# Editing a nanobody against a DUF6398 domain-containing protein

The target is a DUF6398 domain-containing protein from Gammaproteobacteria.

Target sequence: MLKHSTKRIPVHLKDRFSKVENLITAYAKGNLDDEYLEYCLYLTAALARKKETPFTKGKEKLWACGIIHAIGMVNFLFDKNTKPFVSASDLYSDFGVSSSSGSARSKLIRDLFDMFPSDPNWTLPSRQYDNPLIWLASVNGHIVDIRQMPLEVQEQAFEQNIIPFIPQ

Starting nanobody, numbered sequentially along the chain: QVQLVESGGGLVQPGRSLRLSCAASGYTISSKTMAWYRQAPGKQRELVASISTGGSTNYADSVKGRFTISRDNGKNTVYLQMNSLKPEDTAVYYCNVYRDIYWGQGTQVTVSS

Predicted starting complex, target first:
């Protein structure tokens, strides 16, 4: 499992990171929740730390929109049957960006981090237990659901950072 | 008994190349996503590269463009071609089935001038 952090932002990007952080925080307060905010900031920090990062250029509003959209794609933000829900068109409008620019920025980010729907690395904590991609692992070459394994196996998987918590 | 045996490590100068091999016994790798990991002293083990059953590859950013994972299902073997080696690549390298909790001994790679 990828370990997330907002630390170690390159010095030359600290101002840009802070501006994007403020935009994401303001949006999340009215439209999302604390775990969405936290994961969006993790992604922003990961983007800033990336080798030859594209984060050095472009409008902060477009980056903020693209980051929220990318986390949203993984966690089904745009599906009206999930909580929280926002429409993609409302997201673009709230950031003052076109749908083509917003969706393209999201795809750029998702391609940089190999993100996909239900991606274990970017699944929000509230959705993790029910995401089978998090719990399917190998034990001596055999695919198993760690949630169904003895506690000793679960503890080994957690210790090795294969699963995010002991599912009991 | 399933075994994965890593080989091909050694001491090399920066800028040189090494090719690691991982021979599997006790099962066939053709139905498995295989991966290379590495662990430097005092650090956590990290994923370096993976290769799916269909041949799709993924790489850590620190090695992208320099390392190439490949598989030979006929020889039941996975390879890691490591080019343009840096001191930061110094680690014990492990091969495994992706997300398996059991590990072999690995092979040491040391990059030093």

None of these binders was made or assayed, so every structure and binding effect described is a prediction.

## 1. Position 58

Changing asparagine 58 to proline in the binder's CDR2 made predicted binding stronger. Asn58 had only grazed the target's Asp114, and proline made no lasting contact, so the interface does not explain the gain. The Pro58 design became the template.

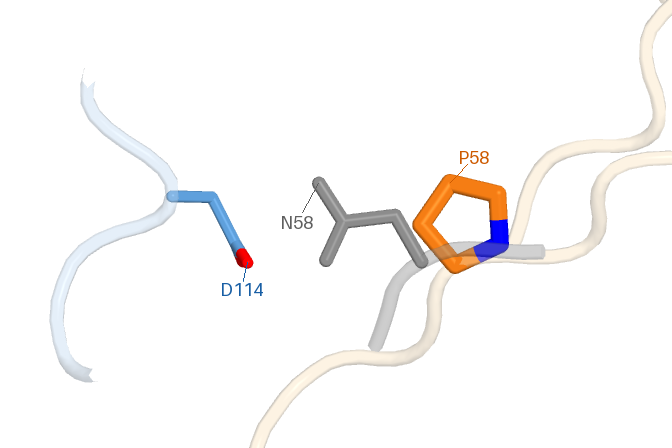
Asparagine 58 to proline near the target's Asp114, with the old side chain gray, the new one orange and target residues blue. Here and below, any dashes link polar atoms that lie close in one sampled model; some don't hold up in repeat predictions, and the text doesn't count them.

## 2. Position 101

With isoleucine 101 to phenylalanine, in CDR3, the design ranked far worse. Ile101 had paired its backbone with the target's Ser138, hydrogen-bonded through its backbone to Gln160, and packed against Val139, Val153, Gln156 and Ala157. The variant had no reliable binding pose, perhaps because a rigid ring was too bulky for this space between strand and helix.

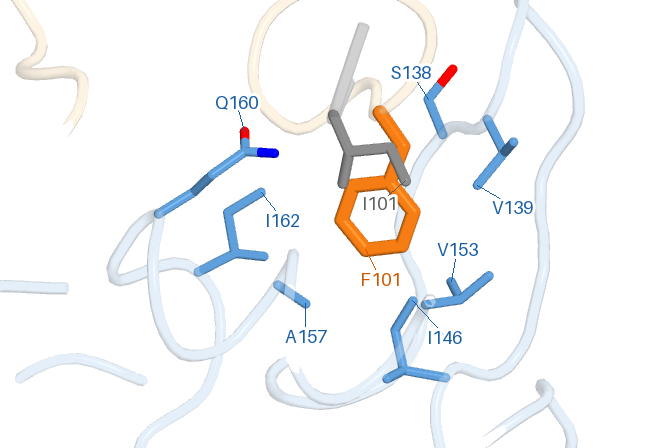
Isoleucine 101 to phenylalanine among the target's Val139, Val153, Ala157 and Ile162.

## 3. Positions 97, 100 and 101

Valine 97 to glutamine, aspartate 100 to histidine and isoleucine 101 to threonine were together predicted to diminish binding sharply. In the template, Val97 rested on the target's Ser138, while Asp100 hydrogen-bonded to Ser138 and the backbone of Asn140 and Gly141. Losing that carboxylate, or some hydrophobic surface at 101, may explain why no convincing complex emerged.

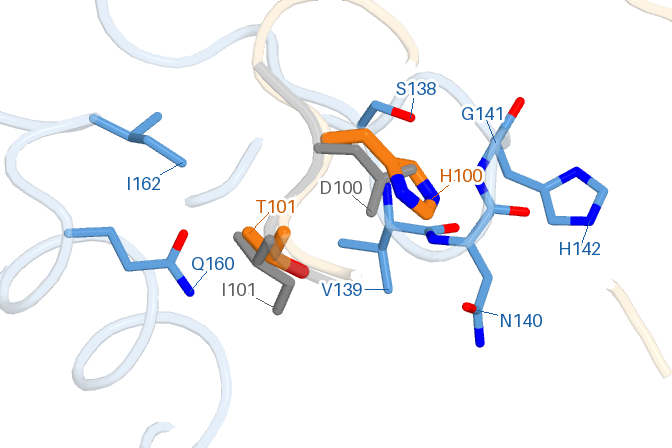
Isoleucine 101 to threonine and aspartate 100 to histidine, overlaid on the template's pose by the target's Ser138, Val139 and Asn140.

## 4. Positions 97, 99 and 101

This step combined valine 97 to leucine, arginine 99 to leucine and isoleucine 101 to proline. Predicted binding was much weaker, with no dependable pose. Arg99 had hydrogen-bonded to the target's backbone at Ile134, Leu136 and Ile162, which a leucine side chain cannot do. Proline lacks an amide hydrogen and could also have disrupted pairing with the target's Ser138.

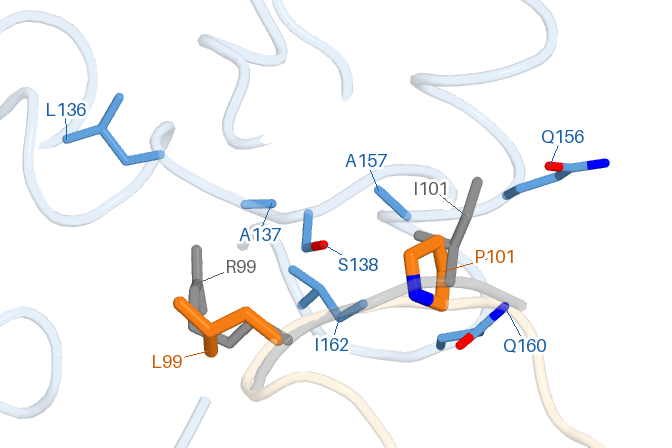
Arginine 99 to leucine and isoleucine 101 to proline, overlaid on the template's pose near the target's Leu136, Ser138 and Ile162.

## 5. Positions 98, 99 and 102

The design carrying tyrosine 98 to aspartate, arginine 99 to lysine and tyrosine 102 to histidine ranked much worse and could not be placed confidently. Tyr98 had merely brushed the target's Ser138, whereas Tyr102 lay against Val139 and Asn140. Lysine keeps arginine's charge but lacks its broad hydrogen-bonding head, one possible cause of the loss.

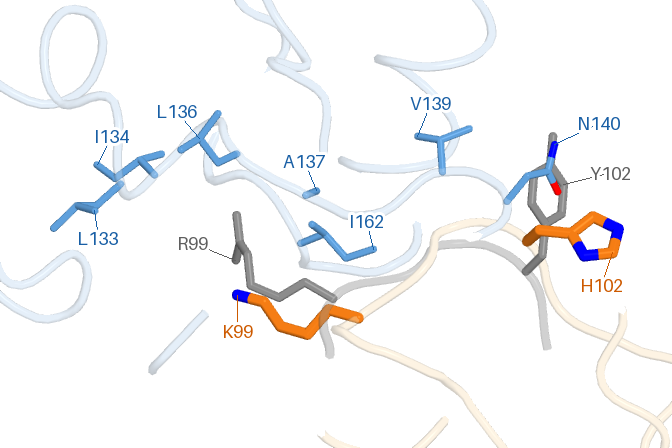
Arginine 99 to lysine and tyrosine 102 to histidine, with the target's Ile134, Leu136, Val139 and Asn140.

## 6. Positions 98, 99 and 100

Tyrosine 98 to glutamine, arginine 99 to serine and aspartate 100 to tryptophan left predicted binding far weaker. The pose became uncertain. Serine was probably too short to reach the target backbone that Arg99 had held, and tryptophan put a large ring where a small acid had met the target's Ser138.

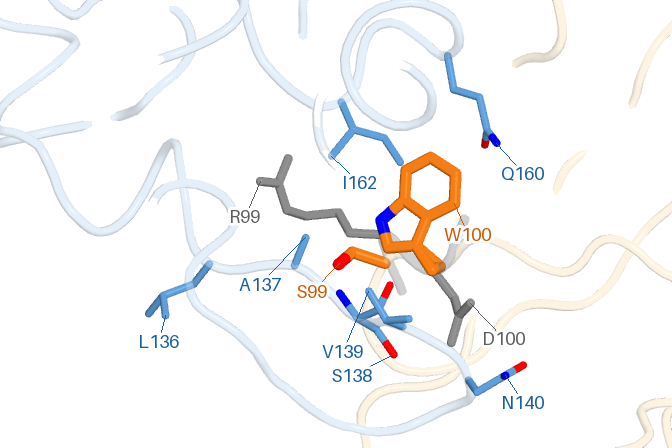
Aspartate 100 to tryptophan and arginine 99 to serine, overlaid on the template's pose beside the target's Leu136, Ser138 and Asn140.

## 7. Positions 99, 100 and 101

Next came arginine 99 to leucine, aspartate 100 to asparagine and isoleucine 101 to phenylalanine, which ranked far worse. No trustworthy pose remained. Phe101 alone had been enough for that in step 2, so little could be learned about removing the charges at 99 and 100.

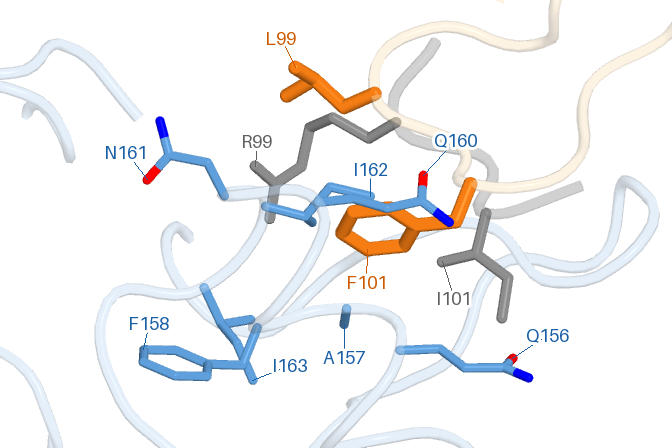
Isoleucine 101 to phenylalanine and arginine 99 to leucine, overlaid on the template's pose near the target's Ala157, Gln160 and Ile162.

## 8. Positions 97, 100 and 102

Valine 97 to aspartate, aspartate 100 to serine and tyrosine 102 to phenylalanine were predicted to diminish binding greatly, leaving no settled pose. Phenylalanine kept the ring that had packed on the target's Val139 and Asn140. Likelier causes were the new charge at 97, beside the target's Ser138, or the missing carboxylate at 100.

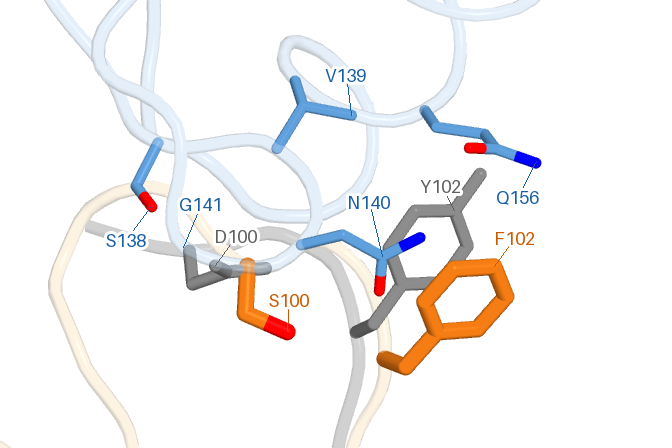
Aspartate 100 to serine and tyrosine 102 to phenylalanine, overlaid on the template's pose along the target's Ser138 to Gly141.

## 9. Positions 98, 100 and 102

After tyrosine 98 to histidine, aspartate 100 to threonine and tyrosine 102 to arginine, predicted binding was far weaker and the complex poorly defined. Neutral threonine may have been unable to replace Asp100's bonds to the target's Asn140–Gly141 loop, though the other edits could have contributed. The Pro58 design remained the template.

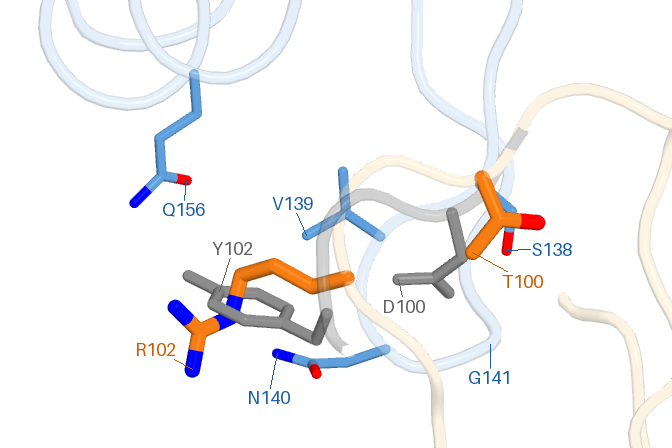
Aspartate 100 to threonine and tyrosine 102 to arginine, with the target's Ser138, Val139, Asn140 and Gly141.

## 10. Positions 32, 100 and 101

With lysine 32 to tyrosine, aspartate 100 to glutamate and isoleucine 101 to leucine, the design ranked better. Tyr32, in CDR1, kept lysine's hydrogen bond to the backbone of the target's Gly141 and added packing there. Glu100 preserved aspartate's charge and contacts. Leu101 retained its backbone bonds and its packing on the target's Val139 and Ala157, while trading Val153 and Gln156 for Ile162.

These edits may have suited the site because they kept the existing chemistry while adjusting the fit. None could be credited alone, and all entered the template.

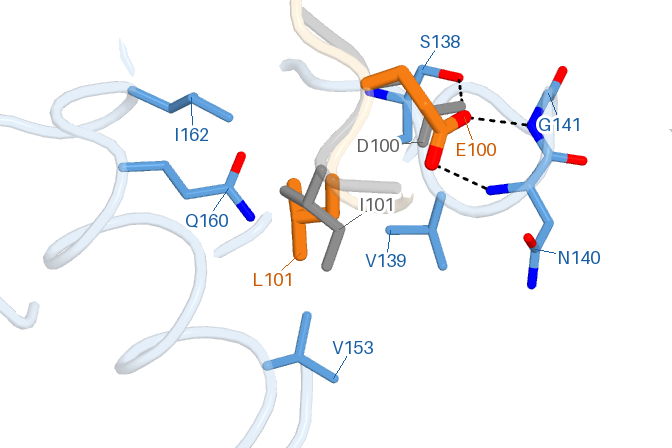
Isoleucine 101 to leucine and aspartate 100 to glutamate, with the target's Ser138, Val139, Asn140 and Ile162.

## 11. Positions 32, 58 and 102

Tyrosine 32 to glycine, proline 58 to arginine and tyrosine 102 to leucine were predicted to boost binding. Arg58 formed a salt bridge with the target's Asp114, where proline had offered no steady contact. Gly32 gave up the contacts with the target's Gly141, and Leu102 kept Asn140 but lost Val139. The backbone of the binder's Val2 also gained a hydrogen bond to Asn140.

The salt bridge was a plausible source of the gain, but it was not tested alone. This design became the template.

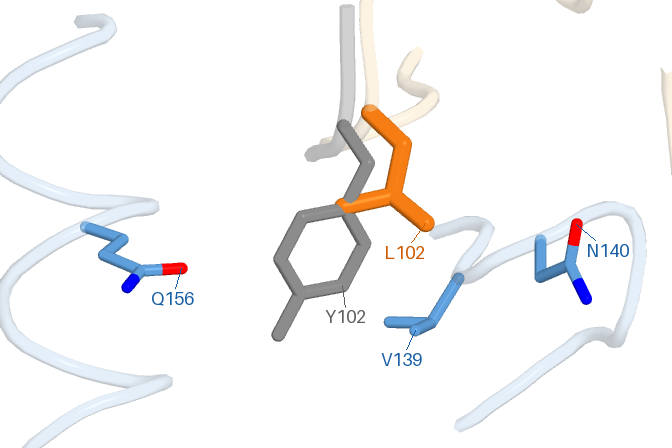
Tyrosine 102 to leucine beside the target's Val139, Asn140 and Gln156.

## 12. Positions 27, 58 and 99

Predicted binding was much weaker with tyrosine 27 to asparagine, arginine 58 to asparagine and arginine 99 to tyrosine. The edits removed a CDR1 ring that packed on the target's Gly141, the charge paired with Asp114, and the side chain holding the target's backbone around Leu136. Any of these losses might account for the lack of a credible pose.

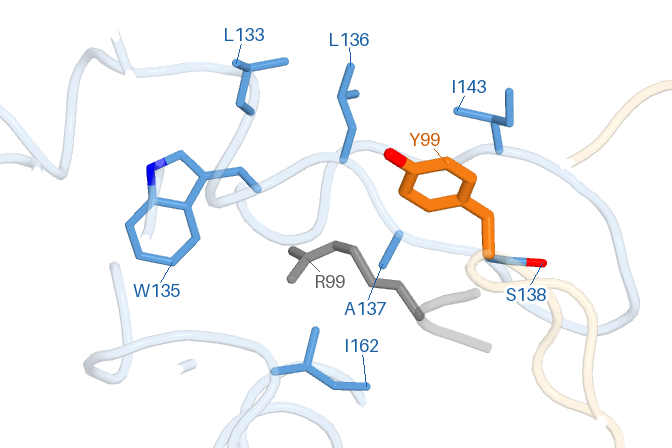
Arginine 99 to tyrosine, overlaid on the template's pose near the target's Leu133, Leu136 and Ile162.

## 13. Positions 58, 98 and 101

Arginine 58 to glycine, tyrosine 98 to valine and leucine 101 to phenylalanine gave a design that ranked far worse, with no clear pose. Glycine could not pair with the target's Asp114. As in step 2, phenylalanine may have crowded the space by the target's Val139 and Ala157.

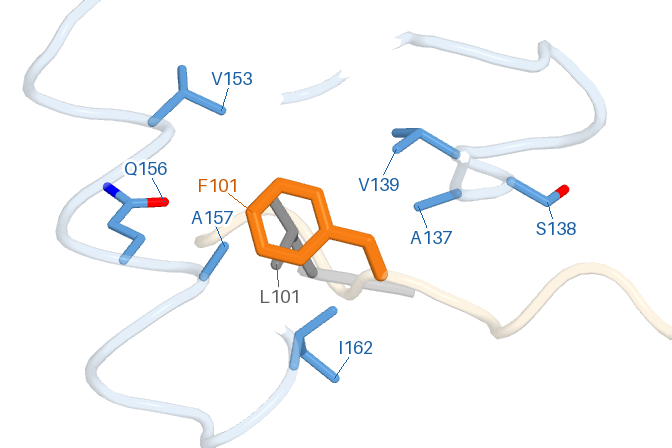
Leucine 101 to phenylalanine among the target's Val139, Ala157 and Ile162.

## 14. Positions 52, 98 and 102

Together, serine 52 to asparagine, tyrosine 98 to isoleucine and leucine 102 to tyrosine made predicted binding far weaker. The binder shifted on the target. Position 52 still had no steady contact and 98 still skimmed the target's Ser138, but Tyr102 left Asn140 and only grazed Gln156, on which the binder's Leu101 now packed.

The binder's Val2 lost its bond to Asn140, and its Asp61 lost a salt bridge with the target's Lys50, although an unfavorable approach of its Lys64 to Lys50 also disappeared. Earlier templates had accommodated Tyr102, so the shift probably depended on the surrounding edits.

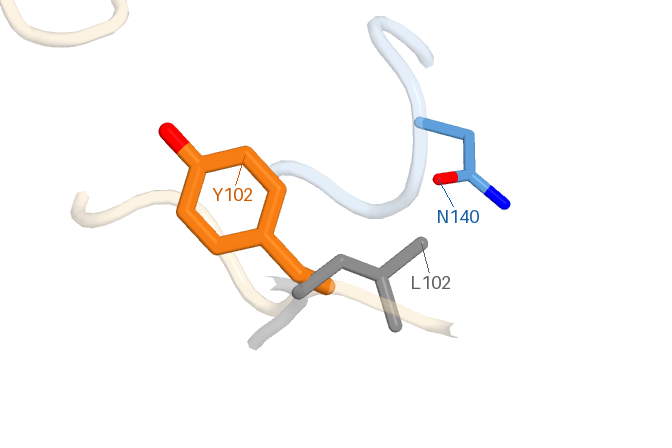
Leucine 102 to tyrosine, shown with the target's Asn140.

## 15. Positions 58, 98 and 101

The combination of arginine 58 to asparagine, tyrosine 98 to isoleucine and leucine 101 to isoleucine ranked much worse and gave no reliable pose. Asn58 forfeited the salt bridge with the target's Asp114, yet both it and Ile101 had been present in the starting complex. That casts some suspicion on Ile98, although Tyr98's slight contact with the target offered no explanation.

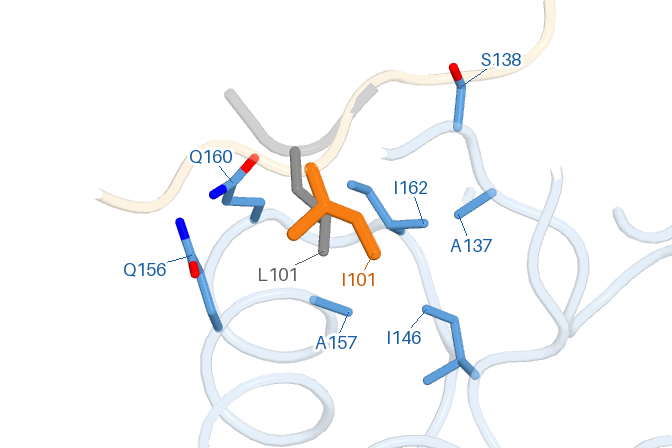
Leucine 101 to isoleucine near the target's Ser138, Ala157 and Ile162.

## 16. Positions 100, 101 and 102

Glutamate 100 to isoleucine, leucine 101 to isoleucine and leucine 102 to isoleucine were predicted to diminish binding severely. The binder could not be positioned with confidence. The edits at 101 and 102 kept hydrophobic side chains, so the likeliest cause was Ile100, whose side chain cannot hydrogen-bond to the target's Ser138, Asn140 or Gly141.

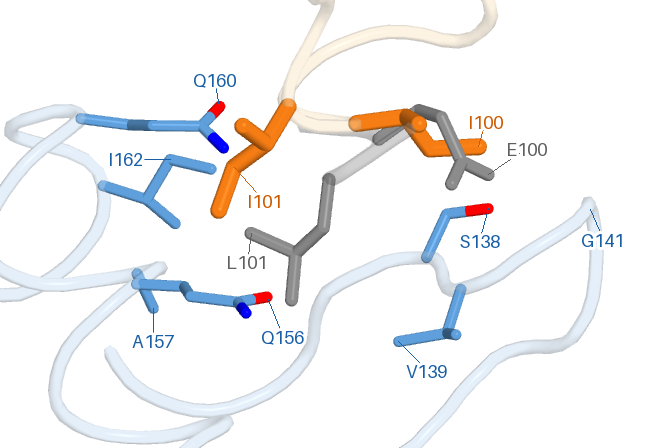
Leucine 101 to isoleucine and glutamate 100 to isoleucine, overlaid on the template's pose by the target's Ser138, Val139 and Gly141.

## 17. Position 100

On its own, glutamate 100 to serine ranked far worse. Glutamate's hydrogen bonds and packing along the target's Ser138 to Gly141 gave way to faint contact with Ser138, Gln160 and Ile162. The binder's Arg99 also stopped packing on the target's Ala137. This isolated edit suggested that a small hydroxyl cannot stand in for the carboxylate.

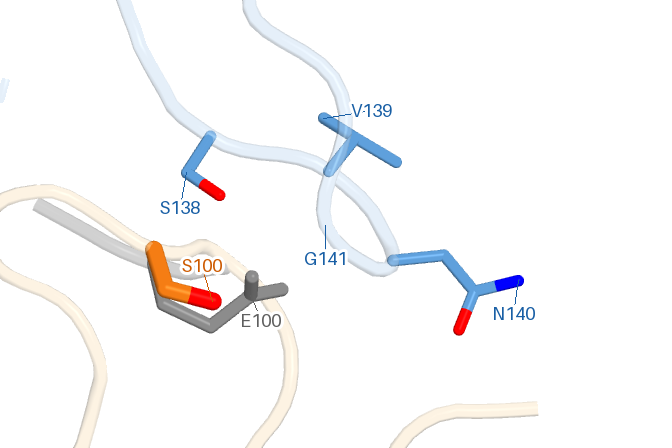
Glutamate 100 to serine beside the target's Ser138, Val139, Asn140 and Gly141.

## What the target wants from a binder

The best design came from step 11 and ranked far better than the start, with a confidently predicted interface. It differed from the start at Gly32, Arg58, Glu100, Leu101 and Leu102.

Final sequence: QVQLVESGGGLVQPGRSLRLSCAASGYTISSGTMAWYRQAPGKQRELVASISTGGSTRYADSVKGRFTISRDNGKNTVYLQMNSLKPEDTAVYYCNVYRELLWGQGTQVTVSS

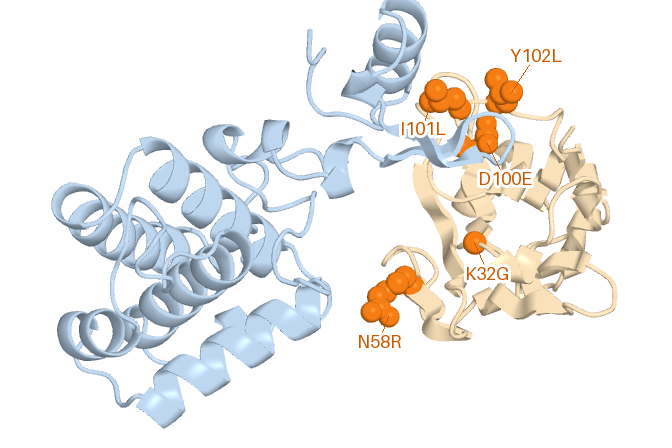
The final complex, with the target pale blue, the binder pale orange and side chains that differ from the start as orange spheres.

The predictions favor a CDR3 that pairs its backbone with the target's strand at Ser138, through binder positions 99 and 101. They favor arginine at 99 to hold the target's backbone at Ile134, Leu136 and Ile162, although it was never changed alone. Position 100 appears to need aspartate or glutamate facing the target's Ser138, Asn140 and Gly141. Position 101 suits leucine or isoleucine against the target's Val139 and Ala157.

Around this core, the favored design paired Arg58 with the target's Asp114, Asp61 with Lys50 and Trp103 with Gln160. Positions 32 and 102 allowed more variety, with glycine accepted at 32 and either tyrosine or leucine at 102, depending on context.

The predictions argue most directly against phenylalanine at 101 and serine at 100. Every design that lost the acid at 100 or replaced Val97, Tyr98 or Arg99 also ranked far worse, though nearly all carried several edits, so those residues are best kept while other positions are explored.